# A nanobody on a Pontibacter receiver domain

The target is a response regulator receiver domain-containing protein from Pontibacter, and the binder is a nanobody.

Target sequence: MNKLTNILLVDDDPIANYVNKTLLEKIDGVEQVTTAPNGKVALQLLEQQTSPNNTPDLILLDINMPVMNGIEFMQAYKELAIEGKETIKVIILTTSNHPRDLACFTDLPIAGFLNKPLTSGKISGLLDEHFPA

Starting nanobody: QVQLQESGGGLVQAGSSLRLACAATGSSVRFDGMGWYRQAPGKQRGMVAIIWSLGEIFYADSVKGRFTISRDNAKNTVYLQMNSLKPEDTATYYCHARELTPSLPAASYPHYWGQGTQVTVSS

The two are predicted to dock like this:
Amino acid sequence: MNKLTNILLVDDDPIANYVNKTLLEKIDGVEQVTTAPNGKVALQLLEQQTSPNNTPDLILLDINMPVMNGIEFMQAYKELAIEGKETIKVIILTTSNHPRDLACFTDLPIAGFLNKPLTSGKISGLLDEHFPA
Amino acid sequence: QVQLQESGGGLVQAGSSLRLACAATGSSVRFDGMGWYRQAPGKQRGMVAIIWSLGEIFYADSVKGRFTISRDNAKNTVYLQMNSLKPEDTATYYCHARELTPSLPAASYPHYWGQGTQVTVSS
Repeated sequence: MNKLTNILLVDDDPIANYVNKTLLEKIDGVEQVTTAPNGKVALQLLEQQTSPNNTPDLILLDINMPVMNGIEFMQAYKELAIEGKETIKVIILTTSNHPRDLACFTDLPIAGFLNKPLTSGKISGLLDEHFPA
Repeated sequence: QVQLQESGGGLVQAGSSLRLACAATGSSVRFDGMGWYRQAPGKQRGMVAIIWSLGEIFYADSVKGRFTISRDNAKNTVYLQMNSLKPEDTATYYCHARELTPSLPAASYPHYWGQGTQVTVSS
């Protein structure tokens, strides 16, 4: 069963993180929404997991972040060896439809894309597609 | 067996329009991404446009503003409206689709390709 319990939200905007965390915490069954301000912190959180029960079910990943952007994160994530990785759904949060910025994702293990801002309707669509009952 | 079948190609003059369609046949599967790639002789296949099931659309810079991608999920069909065609758009156009299989890792979702349709734009 693909249940949505743990979410990792990766975005450098603290207001967006607060708003999006509040929306995501309303999803039935979600127990934890963890935020990371950039790809480096997100990667560190994943590397520090000592149990597959703590591995996120969903990563919502912004592209434009300082320190380690979303593209750099996904490239390192591809090489990451953690238990439970293959069950993680990675959804890219976008504010641009420029093909050059997103073309590198064709070789990466992403589940899809959502355009910002995150809304209840977009969350419902994501759940219907990736976490069906 | 899932099969993708392109249609709508042909020979047209520069400045003309064409509409390509790609339908999945023999299939009840859902696709989370559908799109168009093209290949001119002596060149590598390149992305033209992709439309994702959650609504995100990507275009190659060379076609942005001239081409419009759309899909009909009920028919498992993707369309490419090509306006203001240029000789540089001459290529074989291939349909591509990725099957939505939520029980698998995304890297394992099956991919399908059509056999291609020729578009030739004369000056």

Every structure and every outcome below is computed; no laboratory measurement of affinity stands behind any of them. Residues are numbered sequentially along each chain.

## S53 and the two loops around it

The first variant carries one substitution in CDR2, S to V at position 53. In the starting design, which serves as the first template, S53 hydrogen-bonds to E129 on a helix of the target. Binding is predicted to deteriorate versus the template, which therefore stays in place. The model gives no reliable placement for V53. Valine is close to serine in size but has no polar group in its side chain, so the likely cost is the hydrogen bond to E129.

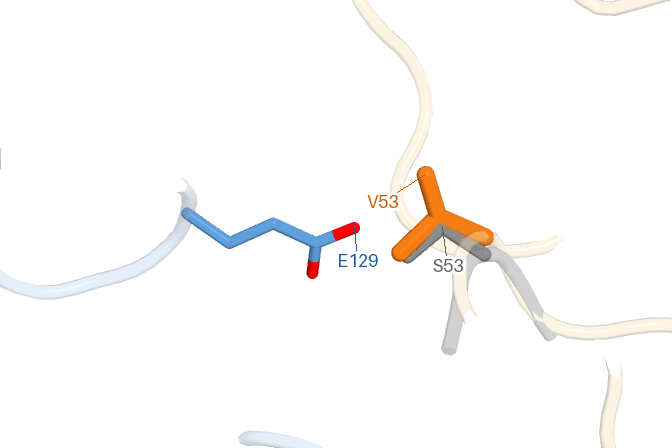
S to V at position 53, laid onto the earlier design's pose, with the old side chain in gray, the new one in orange and target residue E129 in blue. These views use one predicted model apiece and draw its polar contacts as dashes; only those that persist from model to model count as bonds in the text.

The next variant pairs Y to M at position 59, in CDR2, with P to K at position 102, in CDR3. Y59 has no steady contact with the target. P102 does more: its backbone hydrogen-bonds to N2 and K89 of the target, and its ring packs against the target's H130 and P132. My read is a probable loss in predicted affinity, and the template is kept. Neither new side chain is placed with confidence. Lysine may suit this spot poorly because it brings a positive charge close to the target's own K89, though the pairing leaves the blame unassigned.

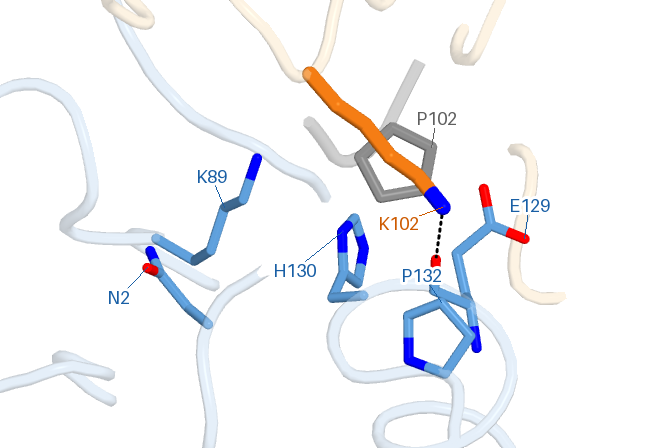
P to K at position 102, with target residues N2, K89, E129, H130 and P132.

Another pair follows: E to A at position 56, in CDR2, and R to K at position 98, in CDR3. E56 hydrogen-bonds to T94 and packs on F113 and N115, all on strands of the target. The side chain of R98 hydrogen-bonds to the backbone of I110 and A111 in a target loop. This variant is probably looser than the template, by prediction, and is set aside. Neither A56 nor K98 settles into a dependable position. Alanine is probably too small to replace what glutamate touches, but the share owed to each substitution is unknown.

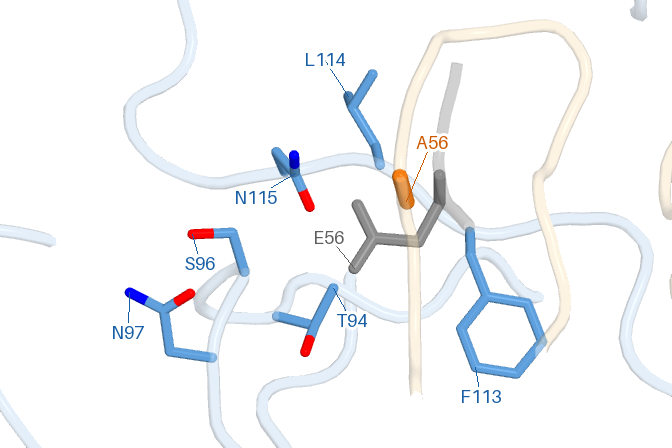
E to A at position 56, with target residues T94, S96, N97, F113, L114 and N115.

Two CDR3 substitutions come next, L to G at position 100 and Y to L at position 109. L100 packs on the target's E129, and Y109 hydrogen-bonds to K89 on a target strand. The interface is likely worse than the template's, according to the model, so the template does not change. The new residues have no trustworthy placement. Glycine has no side chain to pack and leucine cannot form a side-chain hydrogen bond, so both contacts are probably lost; which matters more cannot be told.

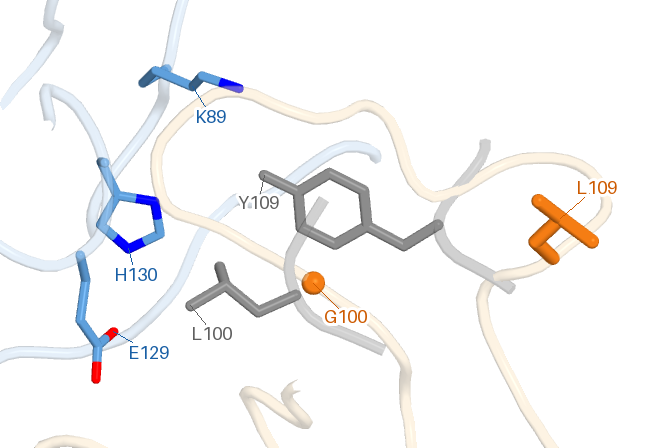
L to G at position 100 and Y to L at position 109, laid onto the earlier design's pose, with target residues K89, E129 and H130.

## Residues 52 to 56, with R98 and L100

Position 56 returns alone, with E to F. As before, E56 hydrogen-bonds to the target's T94 and packs on its F113 and N115. The substitution leaves a stronger binder, by prediction, and this variant becomes the template. F56 packs on T94, L102, F113, L114 and N115 of the target. The hydrogen bond is gone, but a large apolar ring probably suits this mostly hydrophobic patch better than a charged side chain does.

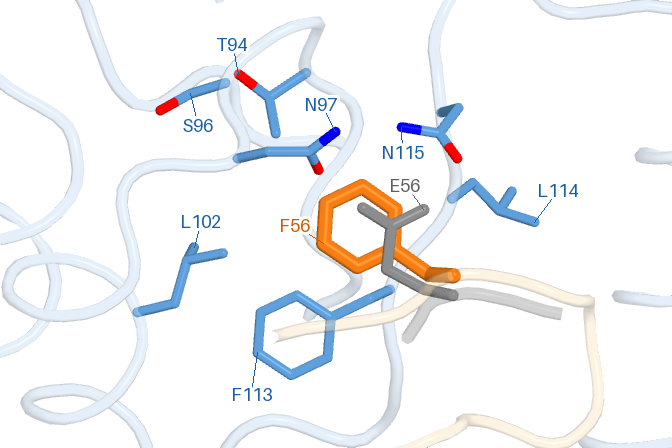
E to F at position 56, with target residues T94, S96, N97, L102, F113, L114 and N115.

The following variant combines L to M at position 54, in CDR2, with R to Y at position 98, in CDR3. L54 packs on the target's L114, G125 and E129, while R98 still hydrogen-bonds to the backbone of I110 and A111. The model expects binding to fall, and by a large margin; the template stands. Neither M54 nor Y98 can be placed reliably. Tyrosine lacks arginine's positive charge and its several hydrogen-bonding groups, which may account for the loss, but the effect of methionine is not separated here.

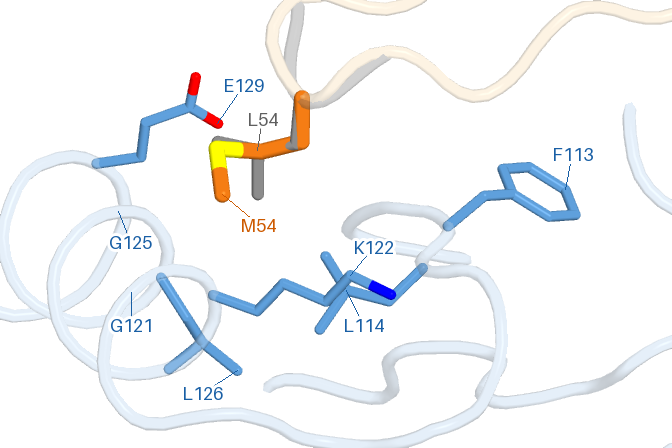
L to M at position 54, laid onto the earlier design's pose, with target residues F113, L114, G121, K122, G125, L126 and E129.

At the next CDR2 site, the substitution is W to V at position 52. W52 packs on F113, on a target strand. Binding is predicted to deteriorate strongly versus the template, which is retained. V52 has no well-defined position in the model. Valine is apolar too, so the probable problem is size: it lacks the broad aromatic surface that tryptophan sets against the phenylalanine.

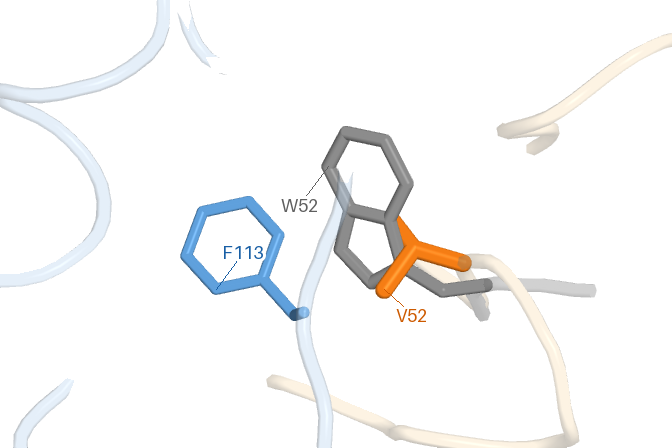
W to V at position 52, laid onto the earlier design's pose, with target residue F113.

R98 is then replaced on its own, R to G. Its side chain hydrogen-bonds to the backbone of the target's I110 and A111. My read is a large predicted loss in affinity, and the template remains. The modelled position of G98 is not dependable. Glycine has no side chain with which to make these hydrogen bonds, and that is the simplest likely reason.

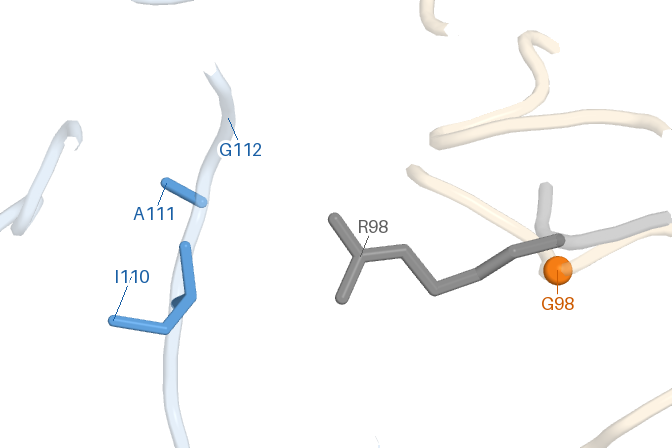
R to G at position 98, laid onto the earlier design's pose, with target residues I110, A111 and G112.

Position 56 comes up again with F to L. F56 packs on T94, L102, F113, L114 and N115 of the target. The variant is probably looser than the template, by prediction, so F56 is kept. L56 touches only F113 and N115. Leucine is apolar but smaller and not aromatic, and it probably covers too little of the patch.

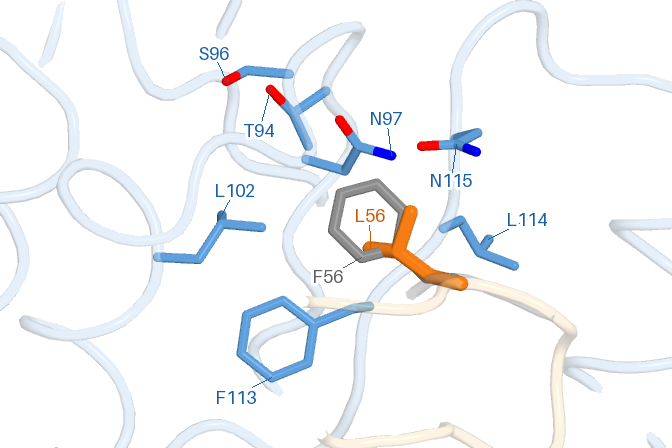
F to L at position 56, with target residues T94, S96, N97, L102, F113, L114 and N115.

Next come L to W at position 54 and L to Y at position 100, together. L54 packs on the target's L114, G125 and E129; L100 packs on E129 alone. The interface is likely far worse than the template's, as modelled, and the template goes forward unchanged. Neither aromatic residue has a confident placement. Both are much bulkier than leucine and may not fit the space available, although the pair does not show which one does the harm.

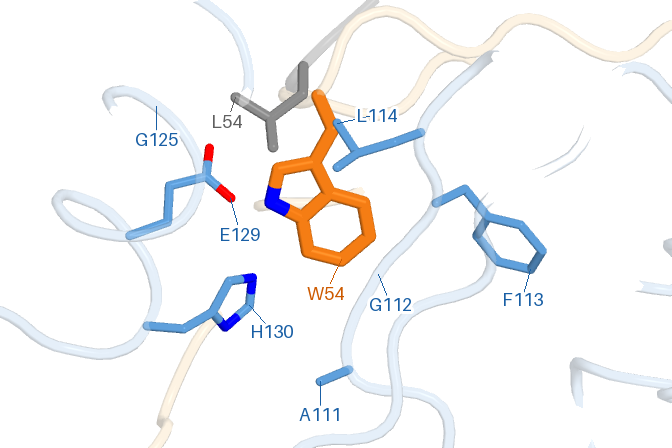
L to W at position 54, laid onto the earlier design's pose, with target residues A111, G112, F113, L114, G125, E129 and H130.

## CDR1, W or Y at 109, and the middle of CDR3

This variant joins D to G at position 32, in CDR1, with Y to W at position 109, in CDR3. D32 only grazes the target's A111 and E129, and Y109 hydrogen-bonds to its K89. Together the substitutions leave a stronger binder, by prediction, and both are carried into the new template. G32 has no steady contact, while W109 packs on A111 of the target. Elsewhere, W52 adds G112 and L100 adds H130, but R98 loses its hydrogen bonds to I110 and A111. Tryptophan's larger apolar surface probably helps, and removing D32 takes a negative charge away from E129; the two effects are not separated.

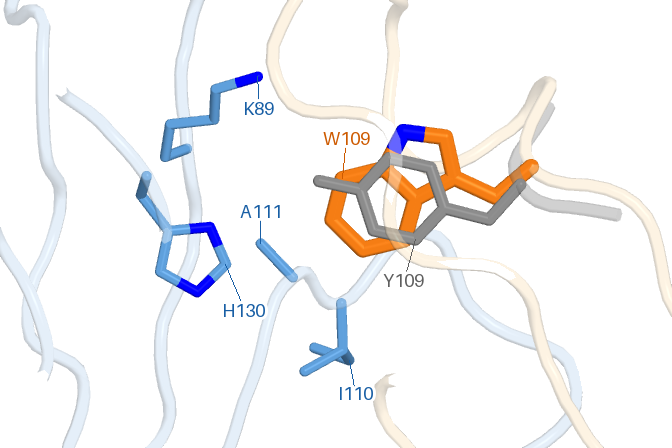
Y to W at position 109, with target residues K89, I110, A111 and H130.

L to Y at position 100 now stands alone. L100 packs on E129 and H130, at the end of a target helix. The model expects binding to fall a long way, and leucine stays in the template. Y100 finds no reliable position. With no partner substitution to share the blame, the likely explanation is that tyrosine is too large, or too polar, for a site that takes leucine.

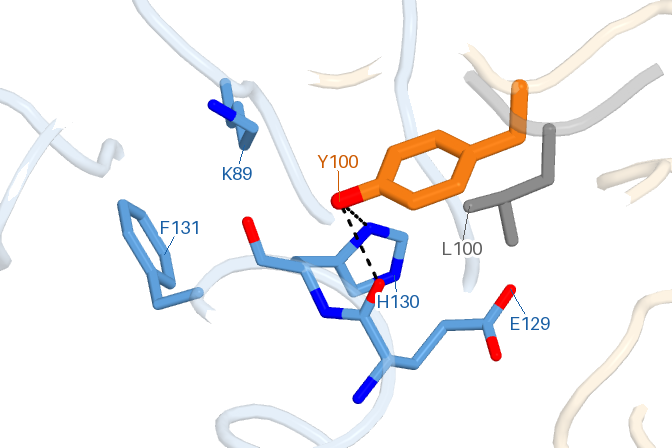
L to Y at position 100, with target residues K89, E129, H130 and F131.

The next substitution is F to D at position 56. F56 packs on the target's T94, L102, F113, L114 and N115. Binding is predicted to deteriorate greatly versus the template, which is kept. D56 still packs on L114 and N115, and its side chain hydrogen-bonds to the backbone of N115. M47 gains P99 and L102, and the backbone of I57 gains a hydrogen bond to N115, while L100 loses H130 and P102 loses P132. A short, charged side chain probably cannot repay the lost apolar contact.

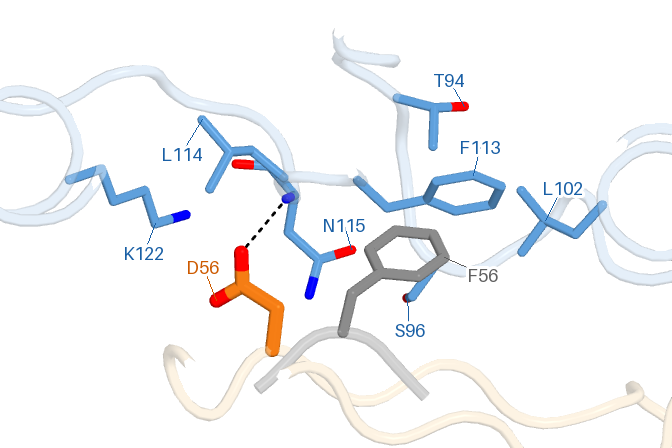
F to D at position 56, with target residues T94, S96, L102, F113, L114, N115 and K122.

In CDR3, S to W at position 103 follows. S103 has no steady contact with the target. My read is probably no real difference in predicted affinity, and the template is left as it is. W103 just brushes N2, in a loop near the target's start, and R98 regains its hydrogen bond to the backbone of I110. A large aromatic side chain with so little to rest on probably adds little.

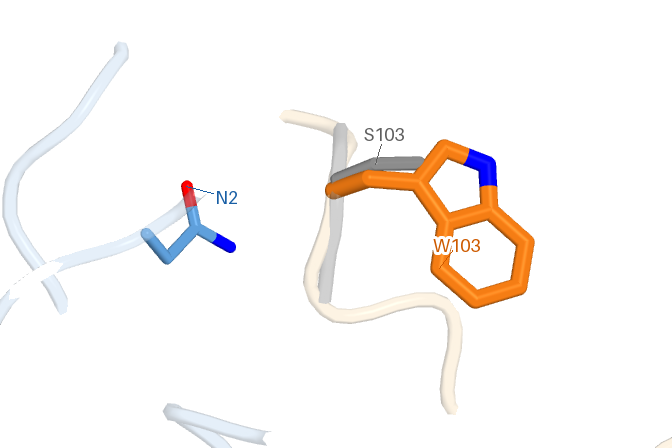
S to W at position 103, with target residue N2.

## The edge of CDR3 and the centre of CDR2

Two substitutions arrive together here, P to S at position 105 and H to K at position 111. P105 packs on E86, on a target helix, and H111 makes a slight contact with T106, on another. The variant is probably much looser than the template, by prediction, and neither change is adopted. The model is unsure where S105 and K111 sit. Serine offers less apolar surface than proline, which may matter, but the contacts are too modest to explain so large a drop.

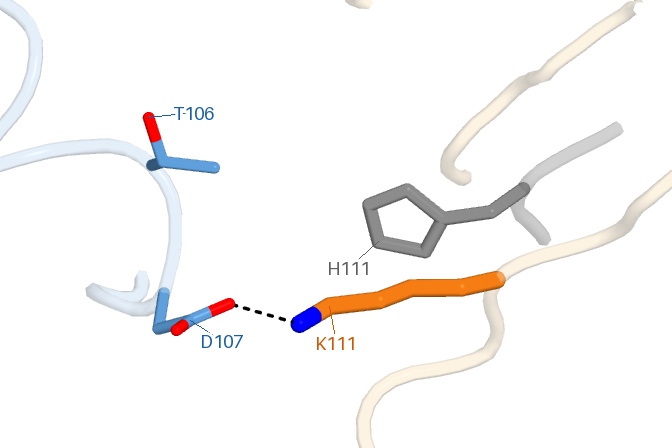
H to K at position 111, with target residues T106 and D107.

W to F at position 52 is the next variant. W52 now packs on G112 and F113, both on a target strand. The interface is likely worse than the template's, according to the model, so tryptophan stays. F52 keeps F113 but loses G112. Around it, M47 gains P99, I50 gains L102, and F56 exchanges L102 for N97. Phenylalanine is aromatic but smaller, and probably covers less of the strand.

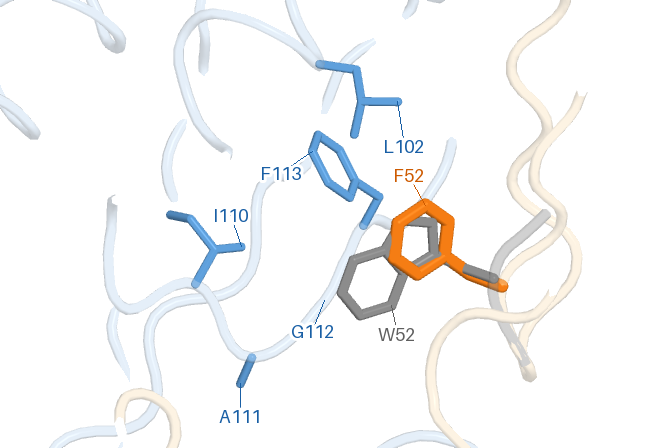
W to F at position 52, with target residues L102, I110, A111, G112 and F113.

L to M at position 54 reappears, this time with T to N at position 101, in CDR3. L54 packs on the target's L114, G125 and E129, and T101 has no steady contact. The pair leaves a stronger binder, by prediction, and becomes the template. M54 keeps all three contacts and adds K122, on the same helix as G125; F58 also packs on F113. N101 still touches nothing steadily. Methionine's longer, flexible side chain probably helps, though a contribution from N101 cannot be excluded.

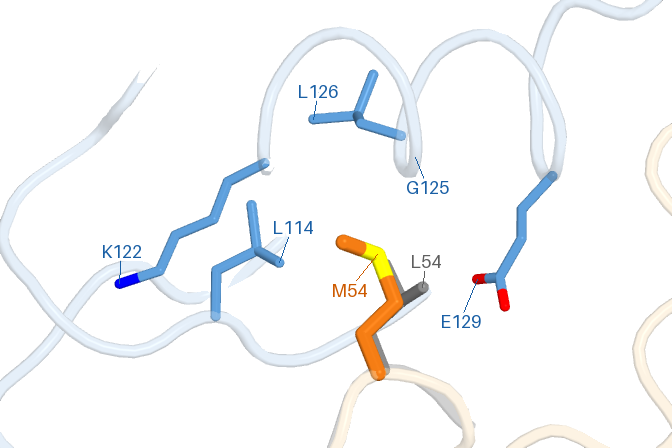
L to M at position 54, with target residues L114, K122, G125, L126 and E129.

The variant that follows has W to N at position 52 and W to Y at position 109. W52 now packs on A111, G112 and F113 of the target, and W109 packs on A111. The model expects binding to fall sharply, and both tryptophans are retained. Neither replacement is confidently placed. Asparagine is small and polar, a probable mismatch for F113, but the part played by tyrosine is not isolated.

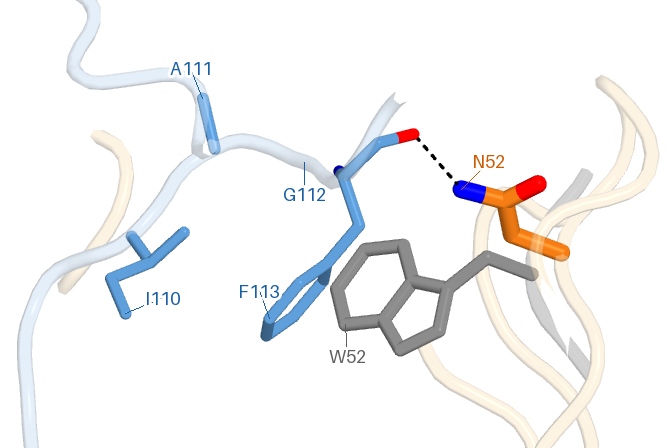
W to N at position 52, with target residues I110, A111, G112 and F113.

## The complete interface

The best design overall is the template that came from pairing M54 with N101. It carries G32, M54, F56, N101 and W109, and is predicted to bind far better than the starting nanobody. The model has moderate confidence in its interface, which also includes a salt bridge between D61, in the binder's framework, and the target's R100.

Final nanobody: QVQLQESGGGLVQAGSSLRLACAATGSSVRFGGMGWYRQAPGKQRGMVAIIWSMGFIFYADSVKGRFTISRDNAKNTVYLQMNSLKPEDTATYYCHARELNPSLPAASWPHYWGQGTQVTVSS

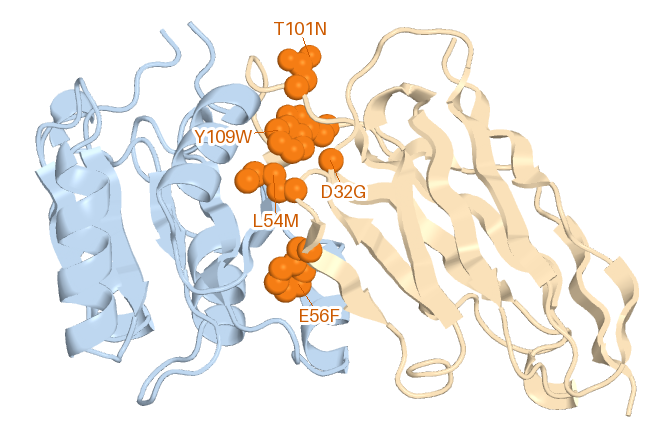
The whole final complex, with the target in pale blue, the binder in pale orange and the side chains that differ from the start as orange spheres.

## What this target wants from a binder

The predictions favor a broad apolar CDR2 surface against the target strand from G112 to N115. Position 52 wants tryptophan: phenylalanine falls short, valine does much worse, and asparagine fails in a pair. Position 56 wants phenylalanine over glutamate, leucine or aspartate, so small or charged side chains are best avoided there. Position 54 accepts leucine and probably gains from methionine, which reaches K122. Methionine also appeared in a failed pair with Y98, but R98 is costly to replace even alone. Position 53 should keep a residue able to hydrogen-bond to E129, as serine does.

In CDR3, position 100 favors leucine, with tyrosine clearly disfavored. Position 109 seems to prefer tryptophan against A111, though it was never changed alone. Arginine is the safe choice at 98, but its hydrogen bonds cannot be the whole story, since an improved design lost them. The prolines at 102 and 105 are worth keeping, with some doubt, because each was replaced only alongside another residue. Positions 101 and 103 make little or no contact, so they offer less to work with.